User: The target is a putative transcriptional regulator with C-terminal CBS domains from Desulfallaceae, possibly just one domain of it: MKNPYEKKVQDIMIPMYDYPTVSAKATLKDAVQVLMNAYNPQKNKPRTGRQCVFVVENNEMVGIFGINELLAAIEPHHVKGTIFGGTKGYNVWAMPVFWEGLFTERCAEVTNKQVIEYMRPIESYVDIKDTLLKAAYFMIQNNIDDVAVKDKGRIVGMIRRADLFKEITRLMISDVQMPNTADPNTMPYMGNLAVDTKSM

The starting binder is a nanobody: QVQLVESGGGLVQAGGSLRLSCAASGSISNIFAMGWYRQAPGKQRELVATIFNDGYTLYADSVKGRFTISRDNAKNTVYLQMNSLKPEDTAVYYCRHRLEDGAFFNSYWGQGTQVTVSS

In silico complex, binder last:
């Protein structure tokens, strides 16, 4: 049985129009500037409970870039499986001096690289008309924290675990008391895409 | 510098129609998207409708079927046709343009236009 009061993906997603964005032409430095603005806890916290930006190319969202992607971008060269002298016995990573200054050096090395080289590409989708439980199922089955939202073949936004959690909190805690039905026009507002991110 | 000027607001009876316009002045290129927000007294500003450069549109559920967003790219103008107006549509309506400028997407906002729907 369909619950007429249950919100859908379109009701809680962050639309591309409202989300922090950078061009696919952007460098990592450019993307970090946008991330810094989205990181302001006093002004933007409710809308951007997640610390990422959308990467847009030719009017289409092609990826996301956030703190996780930035940290992966500055990973030291040859951290994985370093082989010394044709044997696996050499471990330069065990030397404290190896780590010194490397954070600064890696940041400098990637500053002007293109964001598209380090972004997370969009690979999973739900439909804008899908139910919230289907989106949650997708996140769990694919072990991901967010899912792109598609409408008519076009990526139009993103729904995140934080968005689902906010709605769960509303249903379990904030809306436990039944609304007074004396005013049929005051059913809980569920369609404001720009407003409901403030609680996280 | 871009300036947005909204027009077409006013007082209308329930069931009536209004057409909002938002014209951009100045040199504009690389429009990414244009849209309308509204803010009712005591409520937070909400997205009403968006139109992207490729013509894709997205509407809030509360206005689907009643409101139509459109644009005239030659005039850098976005329109909102509002039909079957209800008292709950009473709000200040703001237009917003997002423009791609190199690596960034800048937002420009209008001053707002009042729409009042009387019963």
């Amino acid at each position: 049985m369909k619950n007429p009061y249950e919100k859908k993906v379109q009701d809680i997603m962050i639309p591309m129009y409202d989300y922090p964005t950078v061009s696919a032409k952007a460098t990592l430095k450019d993307a970090v500037q946008v991330l810094m603005n989205a990181y302001n806890p006093q002004k933007n916290k409710p809308r951007t409970g997640r610390q990422c930006v959308f990467v847009v190319e030719n009017n289409e969202m092609v990826g996301i870039f956030g703190i996780n992607e930035l940290l992966a971008a500055i990973e030291p060269h040859h951290v994985k499986g370093t082989i010394f002298g044709g044997t696996k016995g050499y471990n330069v990573w065990a030397m404290p001096v190896f780590w010194e200054g490397l954070f600064t050096e890696r940041c400098a090395e990637v500053t002007n690289k293109q964001v598209i080289e380090y972004m997370r590409p969009i690979e999973s989708y739900v439909d804008i008309k899908d139910t919230l439980l289907k989106a949650a199922y997708f996140m769990i089955q694919n072990n991901i924290d967010d899912v792109a939202v598609k409408d008519k073949g076009r990526i139009v936004g993103m729904i995140r675990r934080a968005d689902l959690f906010k709605e769960i909190t509303r249903l379990m805690i904030s809306d436990v008391q039944m609304p007074n039905t004396a005013d049929p026009n005051t059913m809980p507002y569920m369609g404001n895409l720009a407003v409901d991110t403030k609680s996280m | 510098q871009v300036q947005l000027v909204e027009s077409g607001g006013g007082l209308v009876q329930a069931g009536g129609s209004l057409r909002l316009s938002c014209a951009a002045s100045g040199s504009i290129s690389n429009i990414f998207a244009m849209g309308w927000y509204r803010q009712a007294p005591g409520k937070q500003r909400e997205l009403v409708a968006t139109i992207f450069n490729d013509g894709y549109t997205l509407y809030a559920d509360s206005v689907k079927g009643r409101f139509t967003i459109s644009r005239d790219n030659a005039k850098n103008t976005v329109y909102l046709q509002m039909n079957s107006l209800k008292p709950e549509d009473t709000a200040v309506y703001y237009c917003r343009h997002r423009l791609e400028d190199g690596a960034f997407f800048n937002s420009y906002w209008g001053q707002g236009t009042q729409v009042t729907v009387s019963s």

Where do they meet?

Model: Numbering each chain sequentially, the binder's CDR1, CDR2, CDR3 and framework gather around target Y17. CDR2 also reaches target D151, R154 and V156, while CDR3 lies along the target's T21 to S23 strand and the helix bearing D30 and V34. All structures and outcomes here are computed predictions, not laboratory measurements. Each binder mutant is compared with the reference, the best design so far.

User: Would G35->S with R96->Y hurt binding?

Model: Yes, it's predicted to hurt badly. In the reference, binder G35 and R96 both hydrogen-bond to target Y17, and R96 forms a salt bridge with target D18. The mutant has no reliable placement. Crowding around Y17 or losing the charge pair could be responsible.

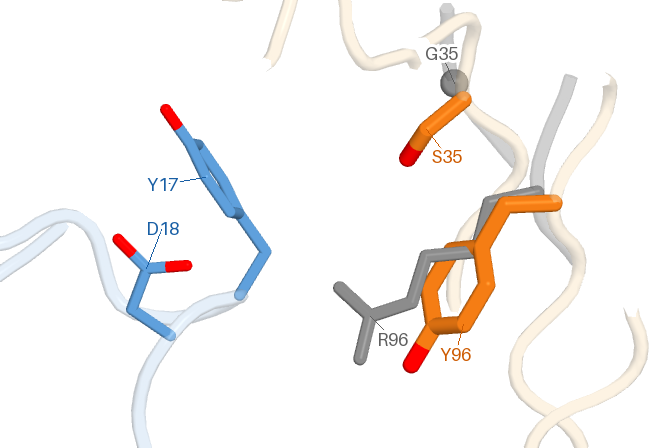
G35->S and R96->Y by target Y17 and D18, with old side chains gray, new ones orange and target residues blue. The close-ups each come from a single predicted structure, whose polar contacts are dashed; the discussion ignores those that don't recur across predictions.

User: Does the F32->I, F104->E mutant outperform the reference?

Model: No, it's predicted to underperform severely. Binder F32 packs against target M16, V56 and N59, and binder F104 against target D30 and V34. No dependable complex emerges. Glutamate near D30 might be repelled, but the two substitutions can't be separated.

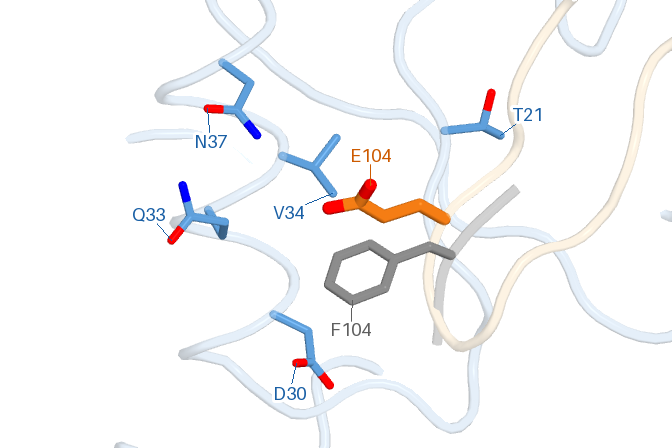
F104->E near target D30, Q33 and V34.

User: How does Y56->R affect recognition?

Model: Predicted recognition suffers greatly. Binder Y56 hydrogen-bonds to target D151 and rests against target R154 and V156, whereas the mutant's position is uncertain. Arginine probably replaces the ring's packing poorly, and brings positive charge beside R154.

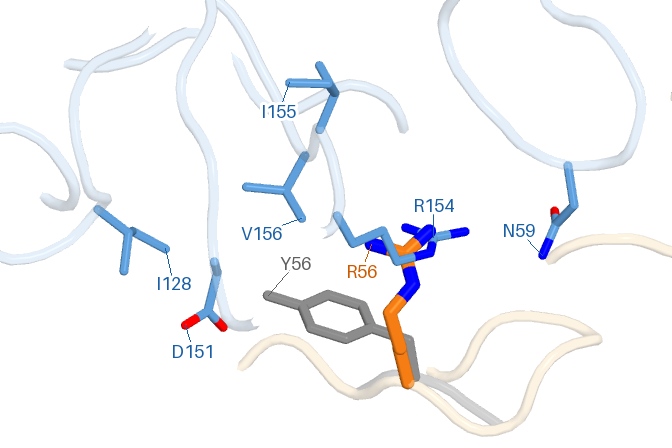
Y56->R laid onto the earlier pose, near target D151, R154 and V156.

User: Does D54->T gain or lose affinity?

Model: It's expected to lose affinity. Binder D54 forms a salt bridge with target R154, which neutral threonine cannot do. The mutant docks without confidence, suggesting that this charge pair helps anchor CDR2.

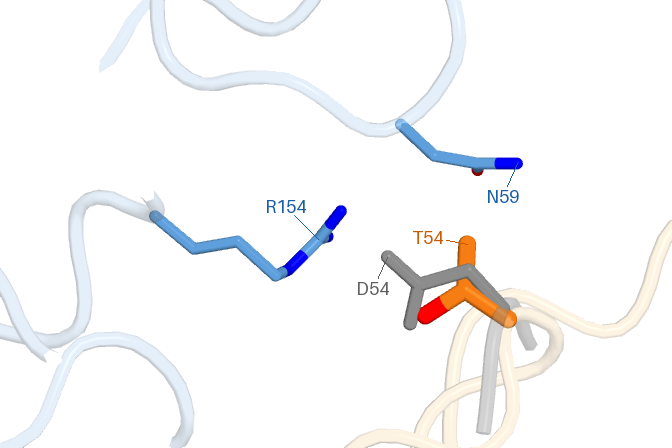
D54->T near target N59 and R154.

User: Is M34->H with F52->W affinity-enhancing, affinity-reducing or neutral?

Model: Affinity-enhancing in the prediction, so this becomes the reference. Binder residue 34 only grazes target Y17 either way. Binder F52 packs against target M16 and R154, while W52 keeps just M16. A broader ring may suit methionine, but the contacts don't explain the gain.

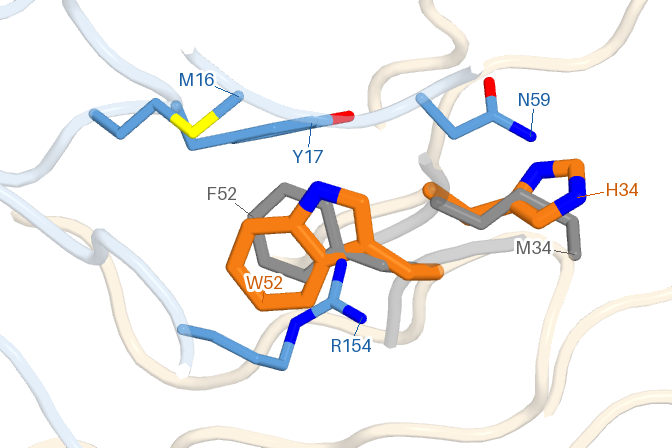
M34->H and F52->W near target M16, Y17 and R154.

User: Would N53->S weaken binding?

Model: No, it's predicted to have no real effect, and the reference stays. Binder N53 skims target N59, whereas serine hydrogen-bonds to it, and binder L47 gains contact with target D18. The new bond may merely replace one with water.

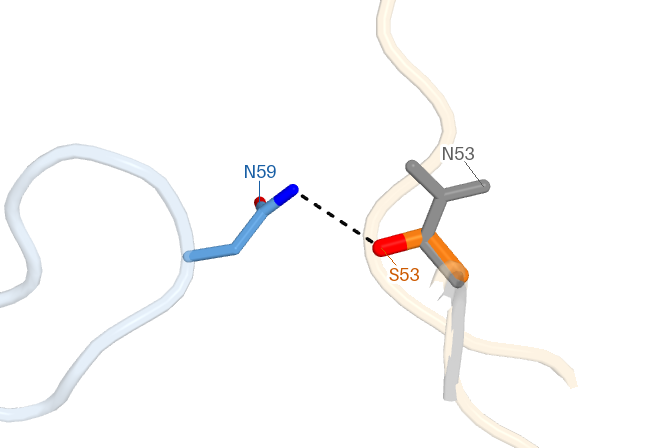
N53->S by target N59, with the old binder laid onto the new pose.

User: Does F104->N bind better than the reference?

Model: No, it's predicted to underperform. The binder's phenylalanine covers target D30 and V34, which asparagine hardly reaches. Binder F32 gains contact with target N59, but that apparently can't make up for losing a large nonpolar face against the helix.

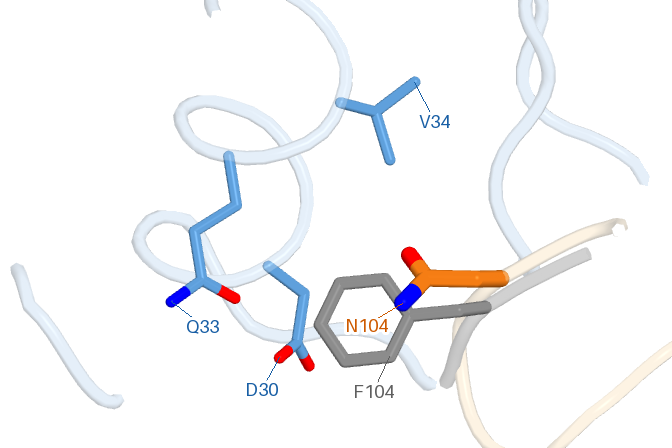
F104->N near target D30, Q33 and V34.

User: What does E100->N do to recognition?

Model: Modelled recognition suffers. Binder E100 only brushes target S23, and asparagine makes no lasting contact, though binder F32 again picks up target N59. So small a change in contacts leaves the decline unexplained.

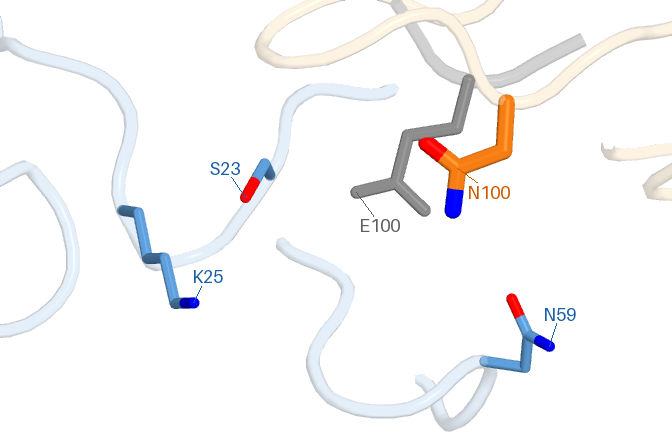
E100->N near target S23, K25 and N59.

User: Is affinity gained or lost with A33->I?

Model: Predicted affinity is gained, making this the reference. Binder A33 packs only against target Y17. Isoleucine also reaches target M16, and its backbone hydrogen-bonds to Y17 as binder G35 loses that bond. Binder F32 gains target N59 and M61, and binder Y37 bonds to the backbone of target Y17. The larger hydrophobic side chain likely fills space that alanine leaves empty.

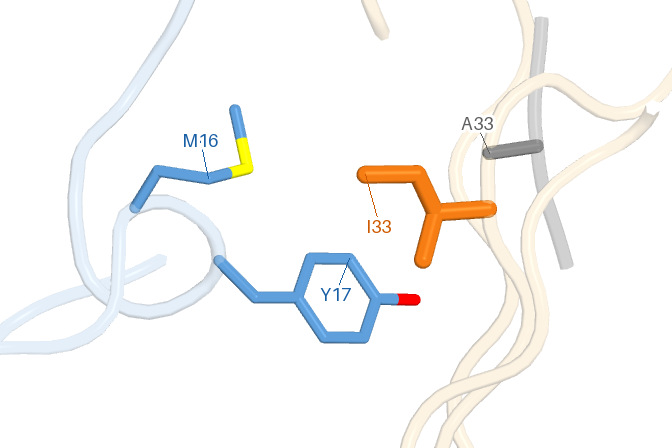
A33->I beside target M16 and Y17.

User: How would you classify G102->I with F105->S?

Model: Strongly affinity-reducing, as modelled. Binder F105 lies across target T21, V22, S23 and V56, and serine holds none of them. Binder residue 102 goes from grazing target S23 to grazing T21. The binder shifts, and its A103 loses a backbone bond to target S23. Removing the ring is a plausible cause, though replacing flexible glycine could also distort the loop.

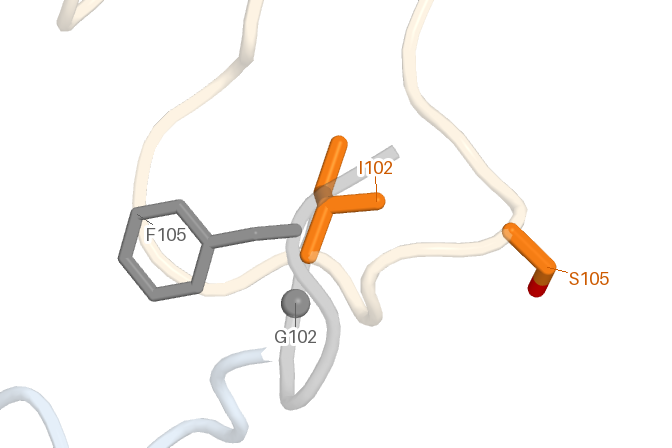
G102->I and F105->S, with the old binder laid onto the new pose and no target residue close enough to draw.

User: Would N53->Y with A103->V hurt binding?

Model: No, it's predicted to help, and both are carried forward. Binder Y53 packs against target N59, which asparagine only skims. Binder V103 keeps alanine's backbone bond to target S23 and its contacts with target A26 and D30, adding packing on S23 and K25. Hydrogen bonds around target Y17 also rearrange. Fuller packing at either position may explain the gain.

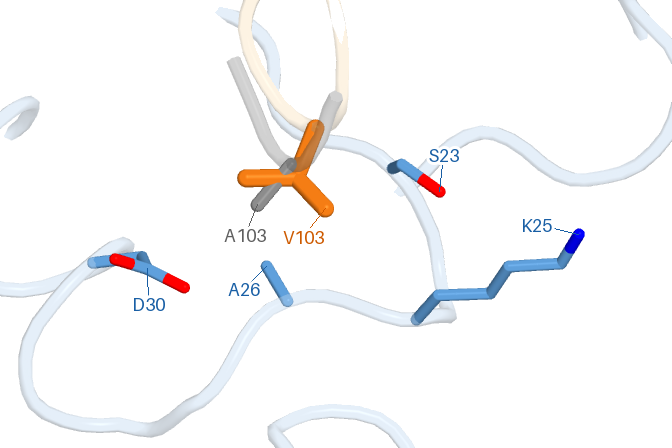
A103->V among target S23, K25, A26 and D30.

User: Does H34->N with R96->Q outperform that reference?

Model: No, it's expected to underperform. Binder residue 34 remains marginal to target Y17. Binder Q96 still packs and hydrogen-bonds there, but loses arginine's bond to the Y17 backbone, while binder L58 leaves target I128. Arginine's reach or charge may matter, though H34->N could contribute.

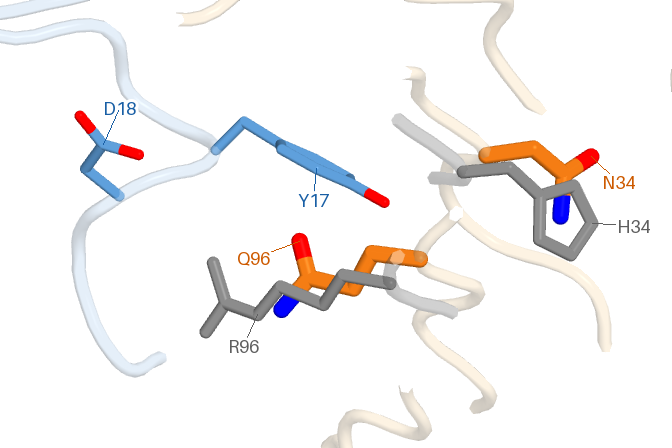
H34->N and R96->Q near target Y17 and D18.

User: How is recognition affected by Y53->S with V103->P?

Model: It suffers in the prediction. Binder S53 trades packing on target N59 for a hydrogen bond. Binder P103 retains the backbone bond to target S23 but gives up packing on S23 and K25, and binder L58 again leaves target I128. Reduced packing is a likely reason, with neither substitution isolated.

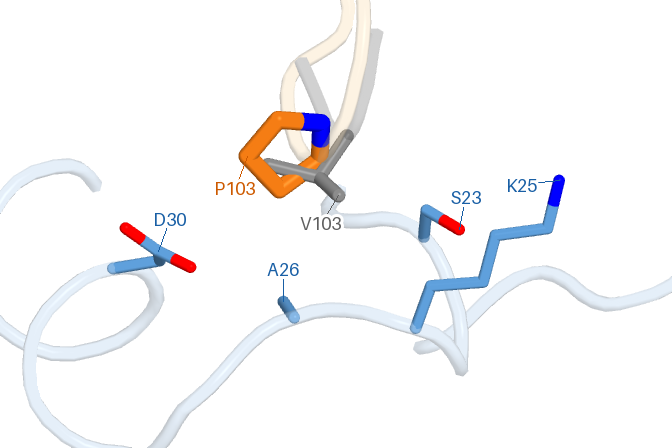
V103->P near target S23, K25, A26 and D30.

User: Does L58->F with S107->D lose or gain affinity?

Model: It gains predicted affinity and becomes the reference. Binder L58 packs against target I128 and V156, and phenylalanine extends this to target M13. Nearby, binder W52 exchanges target V156 for M61. Binder residue 107 has no persistent contact before or after. The ring plausibly fits this hydrophobic patch better, but an indirect contribution from D107 remains possible.

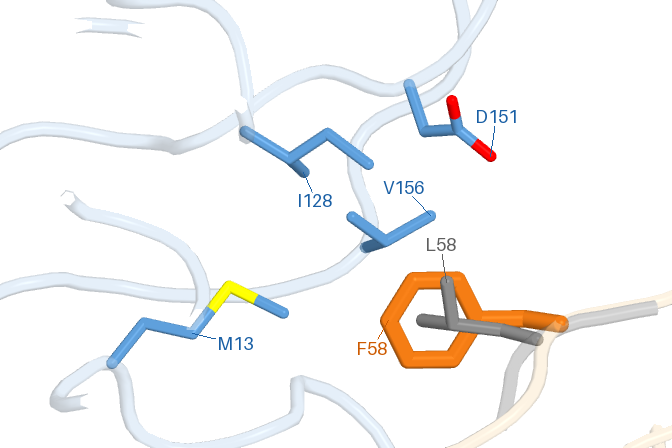
L58->F near target M13, I128 and V156.

User: Which class does F32->I with R96->S fall into?

Model: Affinity-reducing, by prediction. Binder F32 now packs against target V56, N59 and M61, whereas isoleucine just brushes N59. Binder S96 still contacts target Y17 but loses the bond to its backbone. Binder I33 also loses its bond to Y17, and binder W52 leaves target M61. Either smaller side chain could be responsible.

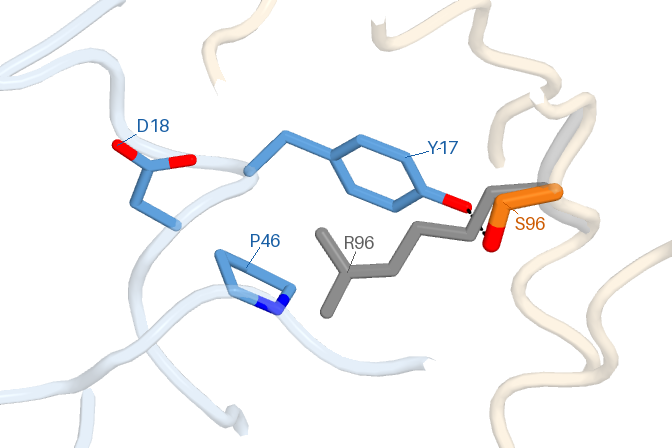
R96->S near target Y17, D18 and P46.

User: Which design is best overall?

Model: The one carrying A33->I, M34->H, F52->W, N53->Y, L58->F, A103->V and S107->D. It has a confidently modelled interface and is predicted to bind far better than the start.

Its sequence is: QVQLVESGGGLVQAGGSLRLSCAASGSISNIFIHGWYRQAPGKQRELVATIWYDGYTFYADSVKGRFTISRDNAKNTVYLQMNSLKPEDTAVYYCRHRLEDGVFFNDYWGQGTQVTVSS

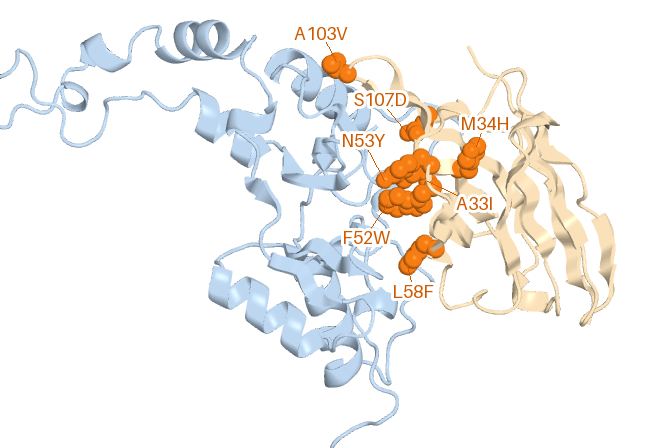
The whole final complex, with the target pale blue, the binder pale orange and side chains that differ from the start as orange spheres.

User: What does this target want from a binder?

Model: The predictions favor close packing around target M16 and Y17, with hydrophobic I33 on the binder and hydrogen bonds from its Y37, R96 and R98. In CDR2, they favor acidic D54 opposite target R154 and aromatic Y56 bonding to target D151. In CDR3, they favor a large nonpolar ring at 104 against target V34.

Evidence from paired substitutions is less certain. It supports binder aromatics at 32, 52, 53, 58 and 105, valine at 103 with its backbone bonded to target S23, and keeping R96.

The predictions argue against arginine at binder position 56, removing the acid at 54 or 100, and replacing packed rings with small polar side chains. An added hydrogen bond alone, as with serine at 53, brings no evident gain.